The target was the addiction module antitoxin RelB from Candidatus Peregrinibacteria.

Target sequence: MAFRSSAKRDLARIARPLRRTILAACRDVFDDWAIGKPLRGPLSGYRMHRAGVYRILYAVRESASIEIVAIGHRKDIYERVTK

Starting antibody Fv, numbered sequentially along each chain: VH: QVQLVQSGAEVKKPGSSVKVSCKASGYTSTSRLVHWVRQAPGQGLEWMGWINPTSGEAQYNEKFKGRVTITADKSTSTAYMELSSLRSEDTAVYYCARHRHQTAYWGQGTTVTVSS VL: DIQMTQSPSSLSASVGDRVTITCKASQNISFFLAWYQQKPGKAPKSLISSASILASGVPSRFSGSGSGTDFTLTISSLQPEDFATYFCQQQYTPPRTFGQGTKVEIK

Predicted structure:
């Protein structure tokens, strides 16, 4: 499982106690990538996993590698990634 | 190593309900997502649904949505599947499963027999 | 719902044989396909995830291939412990339907 540079920056901005919760949710994605919902339209090929009020945007690449693309509130993620 | 221990076998009458439990030990090494699958005697496997215990969100196979309820108790690391309005065709072995790095780890199964 | 059709439904083979089992999806499921092995009276065991990724501890004689609608499980040299029933499962979208199974029997 790899974090894209944008996801690393997102994680670093989150307070440490909440960061643990989000990292646990990322482990859930690593263990079972189907836990997130597939996205449509401009985000086709990505999946979204909910961690409380946060969303974890990720992709399942060929060879079953997982890339965490963005972490943030749902609205903010859609706006940032679709730019 | 992850172990999933399910509740014991049950014999039920048509029209009643059954609640099967699935308790995890070593849970920190697996996804919290819990799947439920059943297998009628001599038949294939049928996916019933799953729950994410962290969010409380569950999804169901539409075939069972009106009769199945999947819940979780985080404090005991236990998930539950309740099937209501039982019919003879609900006679099956019921399995829970959790994943680690896409590998499914299954409970031992719970035999539910529905007979008059 | 996505239908998963396995072929053959059963086969007889000898130790050392190359065994091939196919699984066809009624629509494109990309690579979201798992293979399981089940012995009588036991829970299923994961063999392969994502069409081709071998589960931890599974012998290298097992391999998976395919994408889209057509998938193959291969056992390169059948061993005595491989006599079992094999299932595919699509993991693209719920309900996560299984194939009907392929029983591999000793000849």
């Amino acid at each position: 499982m790899a974090f894209r540079s944008s996801a690393k920056r997102d994680l670093a901005r989150i307070a440490r106690p909440l960061r643990r919760t989000i990292l646990a949710a990322c482990r859930d994605v690593f263990d079972d990538w189907a836990i997130g919902k597939p996205l449509r339209g401009p985000l086709s090929g990505y999946r979204m996993h909910r961690a409380g009020v946060y969303r974890i945007l990720y992709a399942v690449r060929e060879s079953a590698s997982i890339e965490i693309v963005a972490i943030g509130h749902r609205k903010d993620i859609y706006e940032r990634v679709t730019k | 190593q992850v172990q999933l221990v399910q509740s014991g076998a049950e014999v039920k009458k048509p029209g009643s309900s059954v609640k099967v439990s699935c308790k995890a030990s070593g849970y920190t090494s697996t996804s919290r997502l819990v799947h439920w699958v059943r297998q009628a005697p001599g038949q294939g496997l049928e996916w019933m649904g799953w729950i994410n215990p962290t969010s409380g969100e569950a999804q169901y196979n539409e075939k069972f949505k009106g009769r199945v309820t999947i819940t979780a108790d985080k404090s005991t690391s236990t998930a539950y599947m309740e099937l209501s309005s039982l019919r003879s065709e609900d006679t099956a072995v019921y399995y829970c499963a959790r994943h680690r790095h896409q590998t499914a780890y299954w409970g031992q199964g719970t035999t539910v027999t529905v007979s008059s | 719902d996505i239908q998963m059709t396995q072929s053959p439904s059963s086969l007889s083979a000898s130790v050392g044989d190359r065994v091939t089992i196919t699984c066809k999806a009624s629509q494109n499921i990309s690579f979201f396909l798992a293979w399981y092995q089940q012995k009588p009276g036991k829970a299923p065991k994961s063999l392969i995830s994502s069409a081709s990724i071998l589960a931890s501890g599974v012998p290298s004689r097992f391999s998976g291939s395919g994408s889209g609608t057509d998938f193959t499980l291969t056992i390169s040299s059948l061993q005595p412990e491989d006599f079992a029933t094999y299932f595919c499962q699509q993991q693209y979208t719920p309900p996560r339907t299984f194939g009907q199974g392929t029983k591999v029997e000793i000849k």

All structures were generated by modelling, and all binding effects were predicted from them rather than measured.

## Design 1: heavy-chain 54 and 101

The first design changed heavy-chain threonine 54 to arginine and histidine 101 to arginine. Thr54, in CDR-H2, had no steady target contact, while His101, in CDR-H3, lay against the target's Phe30 and hydrogen-bonded to its Asp31. The variant's predicted grip tightened, and it became the parent.

Arg54 rested on the target's Ala24 and formed a salt bridge with Asp28, and heavy-chain Arg32 gained one with Asp31. Arg101 kept Phe30 and part of the hydrogen bonding. Positive charge probably suited this acidic stretch, although neither replacement was tested alone.

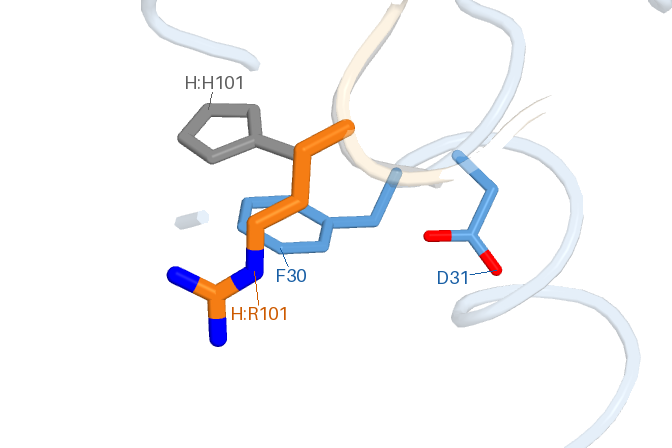
Heavy-chain histidine 101 to arginine beside the target's Phe30 and Asp31, with the old side chain gray, the new one orange and target residues blue. Each close-up shows one of several predicted models, with close polar atoms joined by dashes; the text follows the consensus of the predictions, so the two can differ.

## Design 2: light-chain 32

Light-chain phenylalanine 32, which touched the target's Ala34, Arg47 and Val60 from CDR-L1, was changed to tyrosine. Upon this replacement, the complex was predicted to form about as readily, so the parent stayed. Tyr32 kept Ala34 and Arg47 but lost Val60, and its hydroxyl apparently added little.

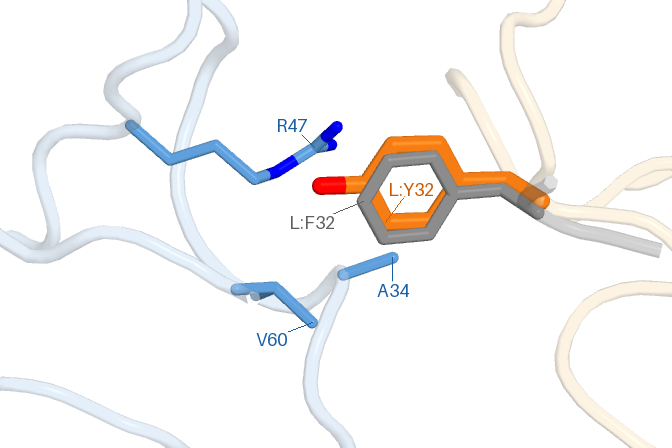
Light-chain phenylalanine 32 to tyrosine, with the target's Ala34, Arg47 and Val60.

## Design 3: heavy-chain 102

Heavy-chain glutamine 102 was changed to asparagine. This CDR-H3 residue had hydrogen-bonded to the target's backbone at Phe30, Asp31 and Trp33 and leaned on Asp32 and Trp33. Carrying asparagine, the binder was expected to bind better than the parent, which it succeeded.

Asn102 kept backbone bonds to Asp31 and Trp33 and still touched Trp33, now joined by light-chain Ile53. Heavy-chain Arg101 lost its bond to Asp31. The contacts alone did not explain the gain, but the shorter amide may have fitted with less strain.

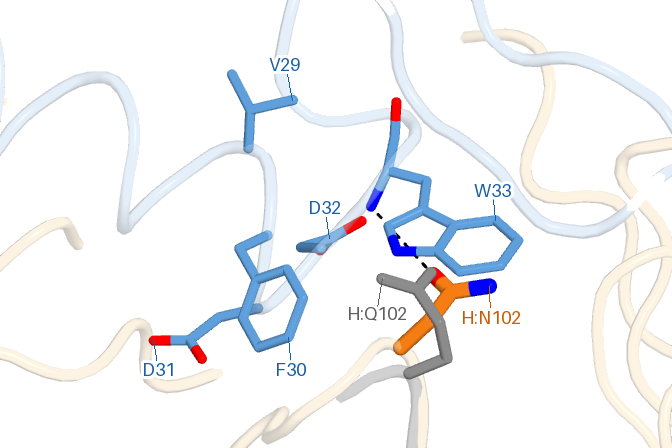
Heavy-chain glutamine 102 to asparagine, with the target's Val29 through Trp33.

## Design 4: heavy-chain 33 and light-chain 92

This design changed heavy-chain leucine 33 to arginine and light-chain tyrosine 92 to lysine. Leu33 had contacted the target's Asp32 and Ile35, and Tyr92 had covered Pro38, with a backbone hydrogen bond to Arg47. The predicted grip loosened greatly, and the pair was dropped.

The complex could not be modelled reliably, leaving no new contacts to interpret. Charge may have been unwelcome against Ile35 or near Arg47.

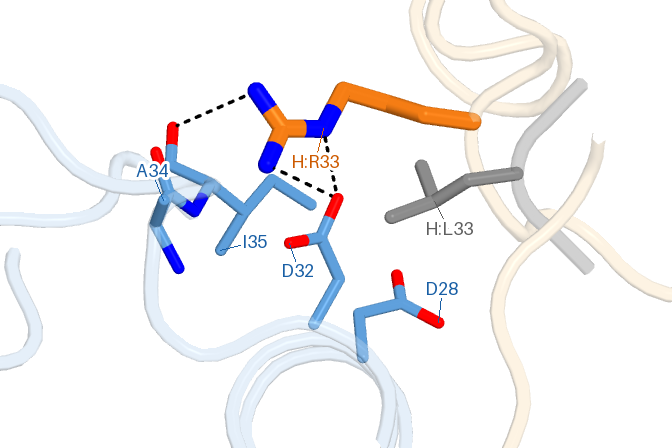
Heavy-chain leucine 33 to arginine, with the target's Asp28, Asp32, Ala34 and Ile35.

## Design 5: heavy-chain 99

Heavy-chain histidine 99, set against the target's Asp32 in CDR-H3, was changed to tyrosine. With this replacement, the modelled complex formed about as readily, and the parent was retained. Tyr99 made the same contact, suggesting that either ring could fill the space.

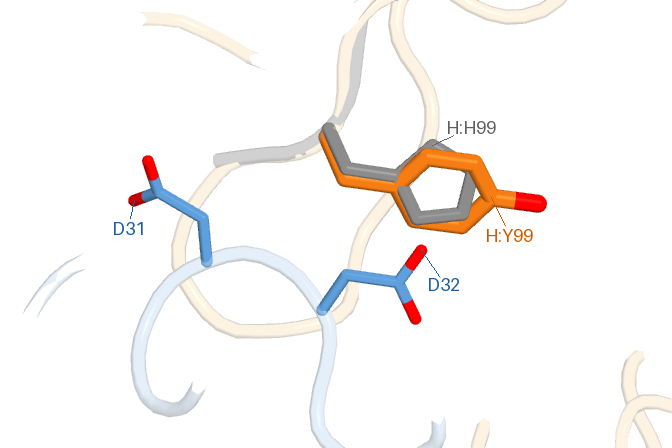
Heavy-chain histidine 99 to tyrosine, with the target's Asp31 and Asp32.

## Design 6: heavy-chain 31 and light-chain 31

The replacements were heavy-chain serine 31 to leucine and light-chain phenylalanine 31 to tyrosine. Ser31 had no lasting target contact, whereas Phe31 lay across the target's Val60, Arg61 and Glu62. Carrying both, the binder was predicted to bind like the parent, and neither was kept.

Leu31 also found no steady partner. Tyr31 hydrogen-bonded to Glu62 but left Val60 and Arg61, perhaps an even trade of packing for a polar bond.

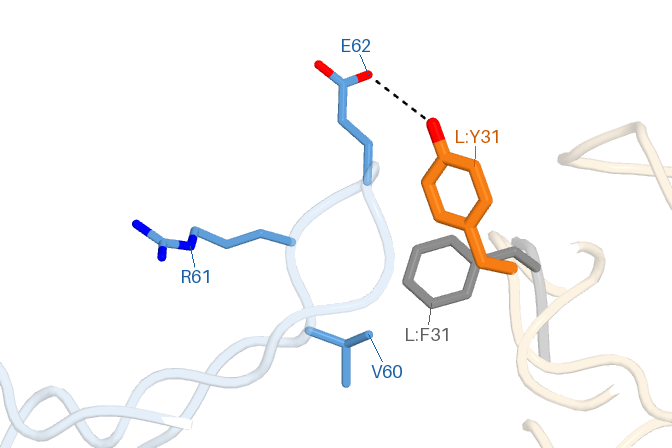
Light-chain phenylalanine 31 to tyrosine, with the target's Val60, Arg61 and Glu62.

## Design 7: light-chain 32

Light-chain phenylalanine 32 to tyrosine was tried on the parent containing heavy-chain Asn102, where Phe32 still touched the target's Ala34, Arg47 and Val60. The computed grip neither tightened nor loosened, so phenylalanine remained.

This time Tyr32 kept all three contacts and added a hydrogen bond to Arg47. Such a bond may only have repaid the cost of taking polar groups out of water.

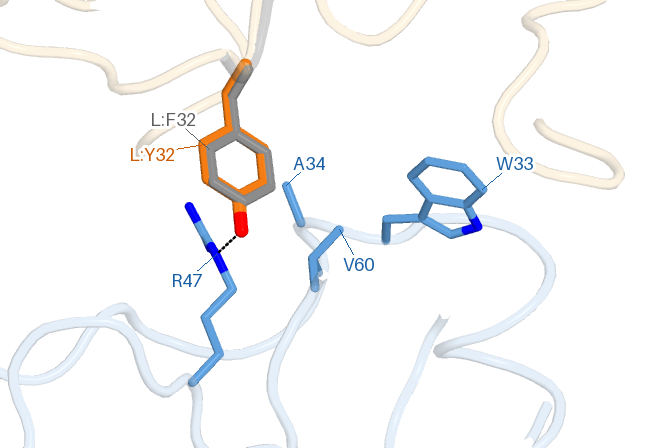
Light-chain phenylalanine 32 to tyrosine, with the target's Trp33, Ala34, Arg47 and Val60.

## Design 8: heavy-chain 101 and light-chain 31

This design changed heavy-chain arginine 101 to histidine and light-chain phenylalanine 31 to methionine. Arg101 now only grazed the target's Phe30 and Asp31, while Phe31 spanned Val60 to Glu62. Upon these replacements, the complex was expected to form about as readily, and the parent stood.

His101 was equally peripheral, and Met31 touched only Val60. Unless the effects cancelled, neither position was demanding, which hinted that heavy-chain Arg54 had mattered more in the first design.

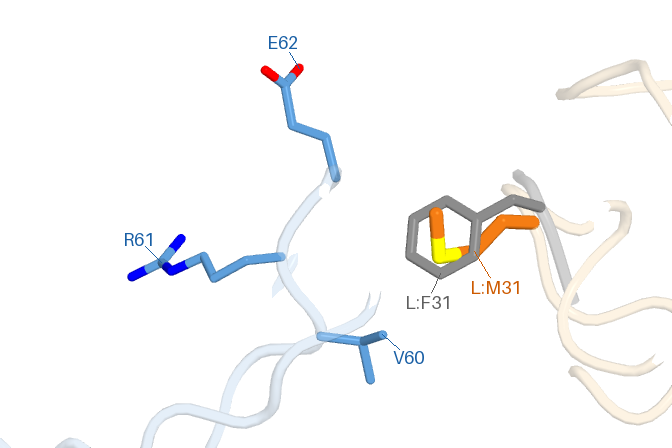
Light-chain phenylalanine 31 to methionine, with the target's Val60, Arg61 and Glu62.

## Design 9: heavy-chain 101

Heavy-chain arginine 101, in faint contact with the target's Phe30 and Asp31, was changed to lysine. Carrying lysine, the binder matched the parent in predicted binding and was set aside. Lys101 brushed the same residues, so the identity of this side chain probably mattered little.

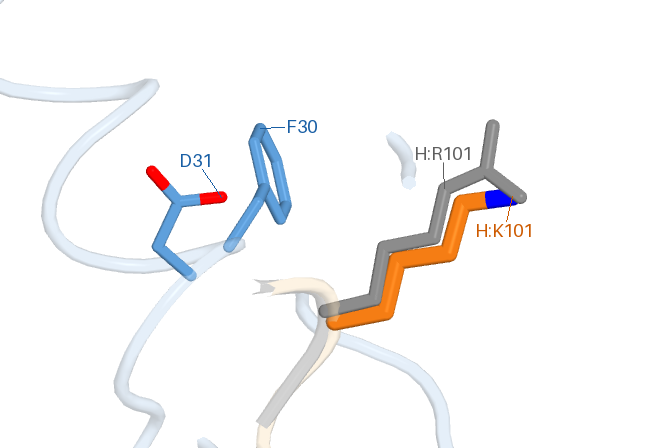
Heavy-chain arginine 101 to lysine, with the target's Phe30 and Asp31.

## Design 10: light-chain 50

Light-chain serine 50, which touched the target's Trp33 from CDR-L2, was changed to isoleucine. The modelled grip tightened, and this design became the parent.

Ile50 kept Trp33 and reached Glu62 and Ala64. Light-chain Ile53 let go of Trp33, while heavy-chain Arg101 gained a backbone bond with Asp31. A branched, nonpolar side chain probably filled the space beside the tryptophan better than serine had.

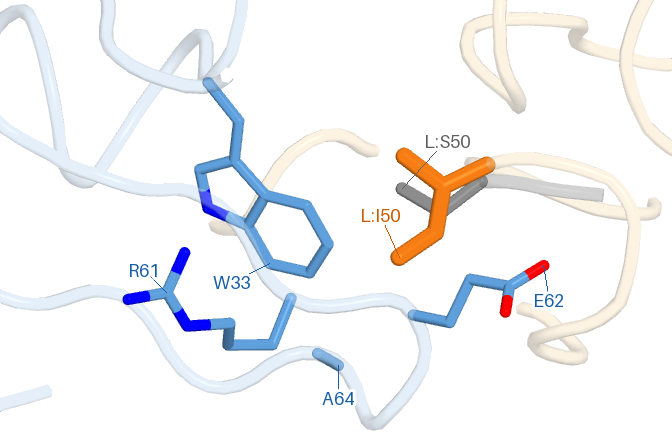
Light-chain serine 50 to isoleucine, with the target's Trp33, Arg61, Glu62 and Ala64.

## Design 11: heavy-chain 33 and light-chain 50

Here heavy-chain leucine 33 to tyrosine accompanied light-chain isoleucine 50 to valine. Leu33 had rested on the target's Asp28 and Ile35, and Ile50 on Trp33, Glu62 and Ala64. With both replacements, the complex was predicted to form about as readily, and neither was adopted.

Tyr33 kept leucine's contacts and added His49, while Val50 retained only Trp33. Heavy-chain Ser31 and Arg32 gained backbone bonds to the target, but Arg32 lost its salt bridge to Asp31. Gains and losses may have balanced.

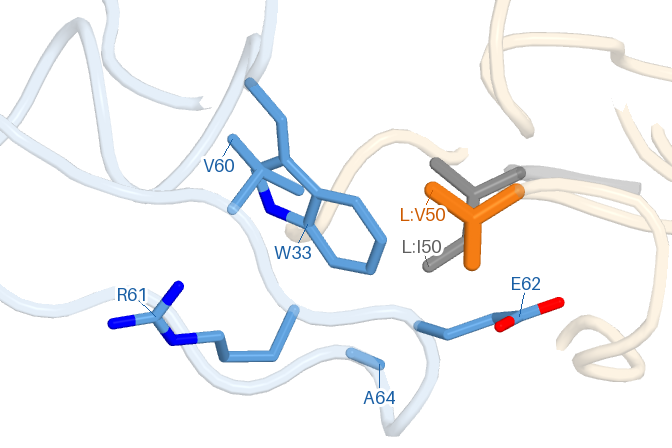
Light-chain isoleucine 50 to valine, with the target's Trp33, Val60, Arg61, Glu62 and Ala64.

## Design 12: heavy-chain 99

Heavy-chain histidine 99 to tyrosine was tried on the parent containing light-chain Ile50, with His99 still against the target's Asp32. Carrying tyrosine, the binder was expected to bind like the parent, so histidine stayed. Tyr99 again touched only Asp32, its extra size apparently finding no use.

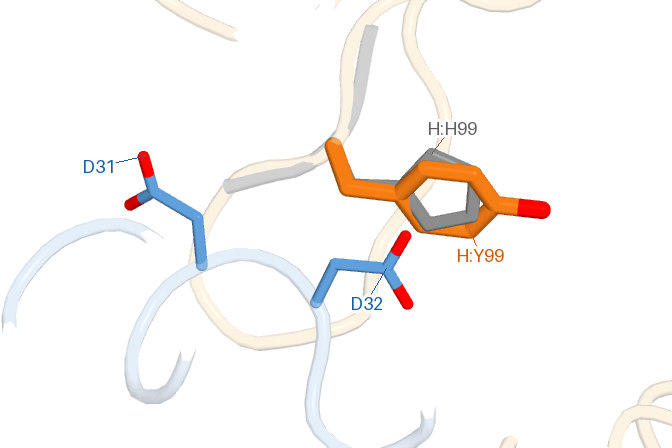
Heavy-chain histidine 99 to tyrosine, with the target's Asp31 and Asp32.

## Design 13: light-chain 32

Light-chain phenylalanine 32, the partner of the target's Ala34, Arg47 and Val60, was changed to lysine. The predicted grip loosened, and the replacement was discarded.

Lys32 gave up all three contacts for Trp33. A few contacts appeared elsewhere, but heavy-chain Asn102 lost its hold on Asp31 and Trp33. Lysine lacked the flat ring shared by phenylalanine and tyrosine, and Arg47 may have repelled its charge.

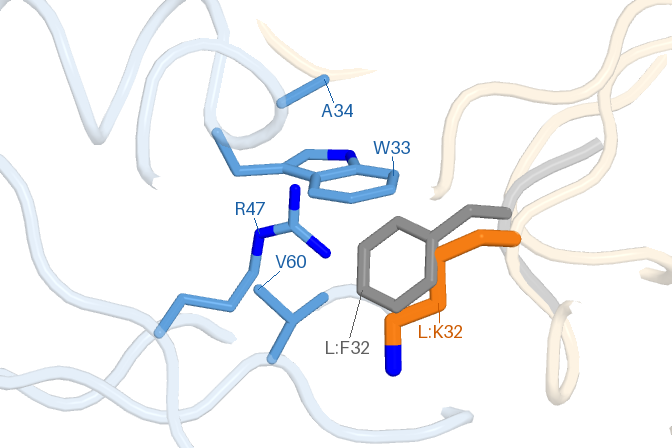
Light-chain phenylalanine 32 to lysine, with the target's Trp33, Ala34, Arg47 and Val60.

## Design 14: heavy-chain 102 and light-chain 92

This design changed heavy-chain asparagine 102 to tryptophan and light-chain tyrosine 92 to glutamine. Asn102 had bonded to the target's backbone at Asp31 and Trp33, while Tyr92 had touched Pro38 and bonded to Arg47. Upon these replacements, the modelled complex formed far less readily, and the parent was kept.

Trp102 lay against Trp33, Val60, Ala64 and Ile66 but made neither backbone bond. Gln92 bonded to Arg47 but left Pro38. Heavy-chain Leu33 lost Asp28 and light-chain Phe32 lost Ala34, suggesting that the binder had shifted. Either replacement could have contributed.

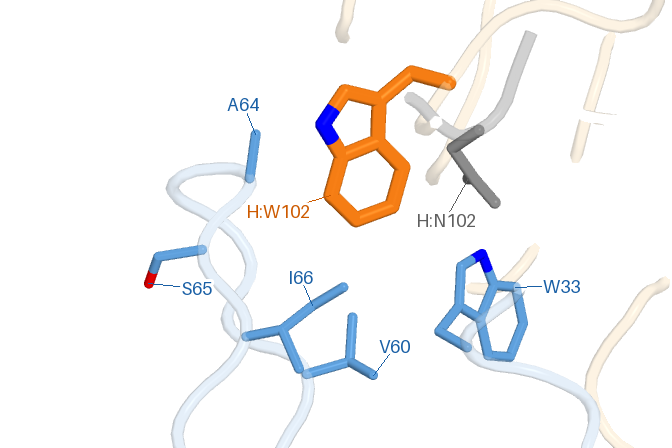
Heavy-chain asparagine 102 to tryptophan, with the old binder laid onto the new pose beside the target's Trp33, Val60, Ala64, Ser65 and Ile66.

## Design 15: heavy-chain 101 and 102

The replacements were heavy-chain arginine 101 to asparagine and asparagine 102 to phenylalanine. Both old residues had made backbone bonds with the target's Asp31, and Asn102 also held Trp33. Carrying the pair, the binder was predicted to bind worse than the parent and was not kept.

Asn101 had no steady contact, and Phe102 occupied the same nonpolar patch as tryptophan had, again without the backbone bonds. Those bonds were probably worth more than the added packing, although neither large ring was tested alone.

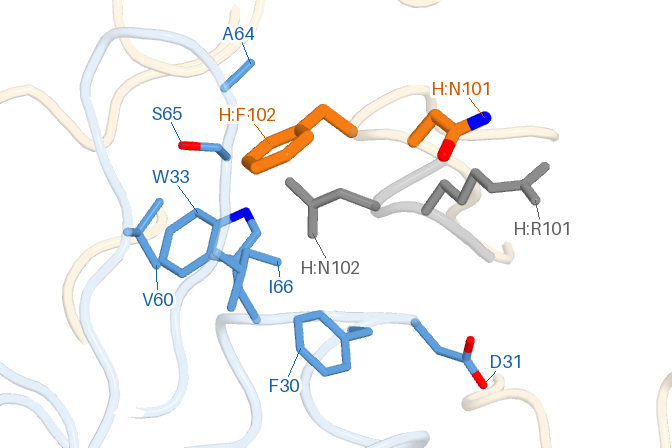
Heavy-chain arginine 101 to asparagine and asparagine 102 to phenylalanine, with the target's Phe30, Asp31, Trp33, Val60, Ala64 and Ile66.

## The overall best and its lessons

Design 10 was the best overall, with a confidently modelled interface and far better predicted binding than the start. It carried heavy-chain Arg54, Arg101 and Asn102 and light-chain Ile50.

Final sequence: VH: QVQLVQSGAEVKKPGSSVKVSCKASGYTSTSRLVHWVRQAPGQGLEWMGWINPRSGEAQYNEKFKGRVTITADKSTSTAYMELSSLRSEDTAVYYCARHRRNTAYWGQGTTVTVSS VL: DIQMTQSPSSLSASVGDRVTITCKASQNISFFLAWYQQKPGKAPKSLISIASILASGVPSRFSGSGSGTDFTLTISSLQPEDFATYFCQQQYTPPRTFGQGTKVEIK

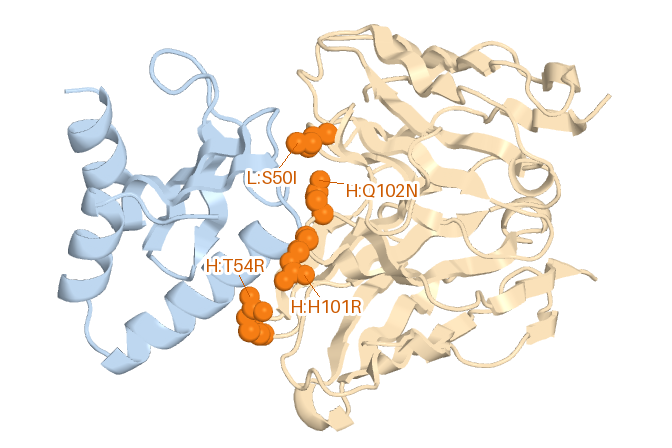
The final complex, with the target pale blue, the binder pale orange and side chains differing from the start as orange spheres.

The predictions favored positive and polar partners for the target's acidic stretch. Heavy-chain Arg54 and Asn52 met Asp28, heavy-chain Arg32 met Asp31, and heavy-chain His35 and light-chain Arg96 met Asp32. Of these binder positions, only 54 was varied. At heavy-chain 102, they favored a short amide bonding to the target's backbone beside Trp33.

Around the target's Trp33, Val60 and Ala64, they favored nonpolar packing, with isoleucine at light-chain 50 and an aromatic ring at light-chain 32. Heavy-chain 99 and 101 and light-chain 31 tolerated several alternatives without predicted gain.

The predictions argued against lysine at light-chain 32. Less certainly, because these replacements came in pairs, they disfavored large rings at heavy-chain 102, arginine at heavy-chain 33 beside the target's Ile35, and losing light-chain Tyr92 from the target's Pro38.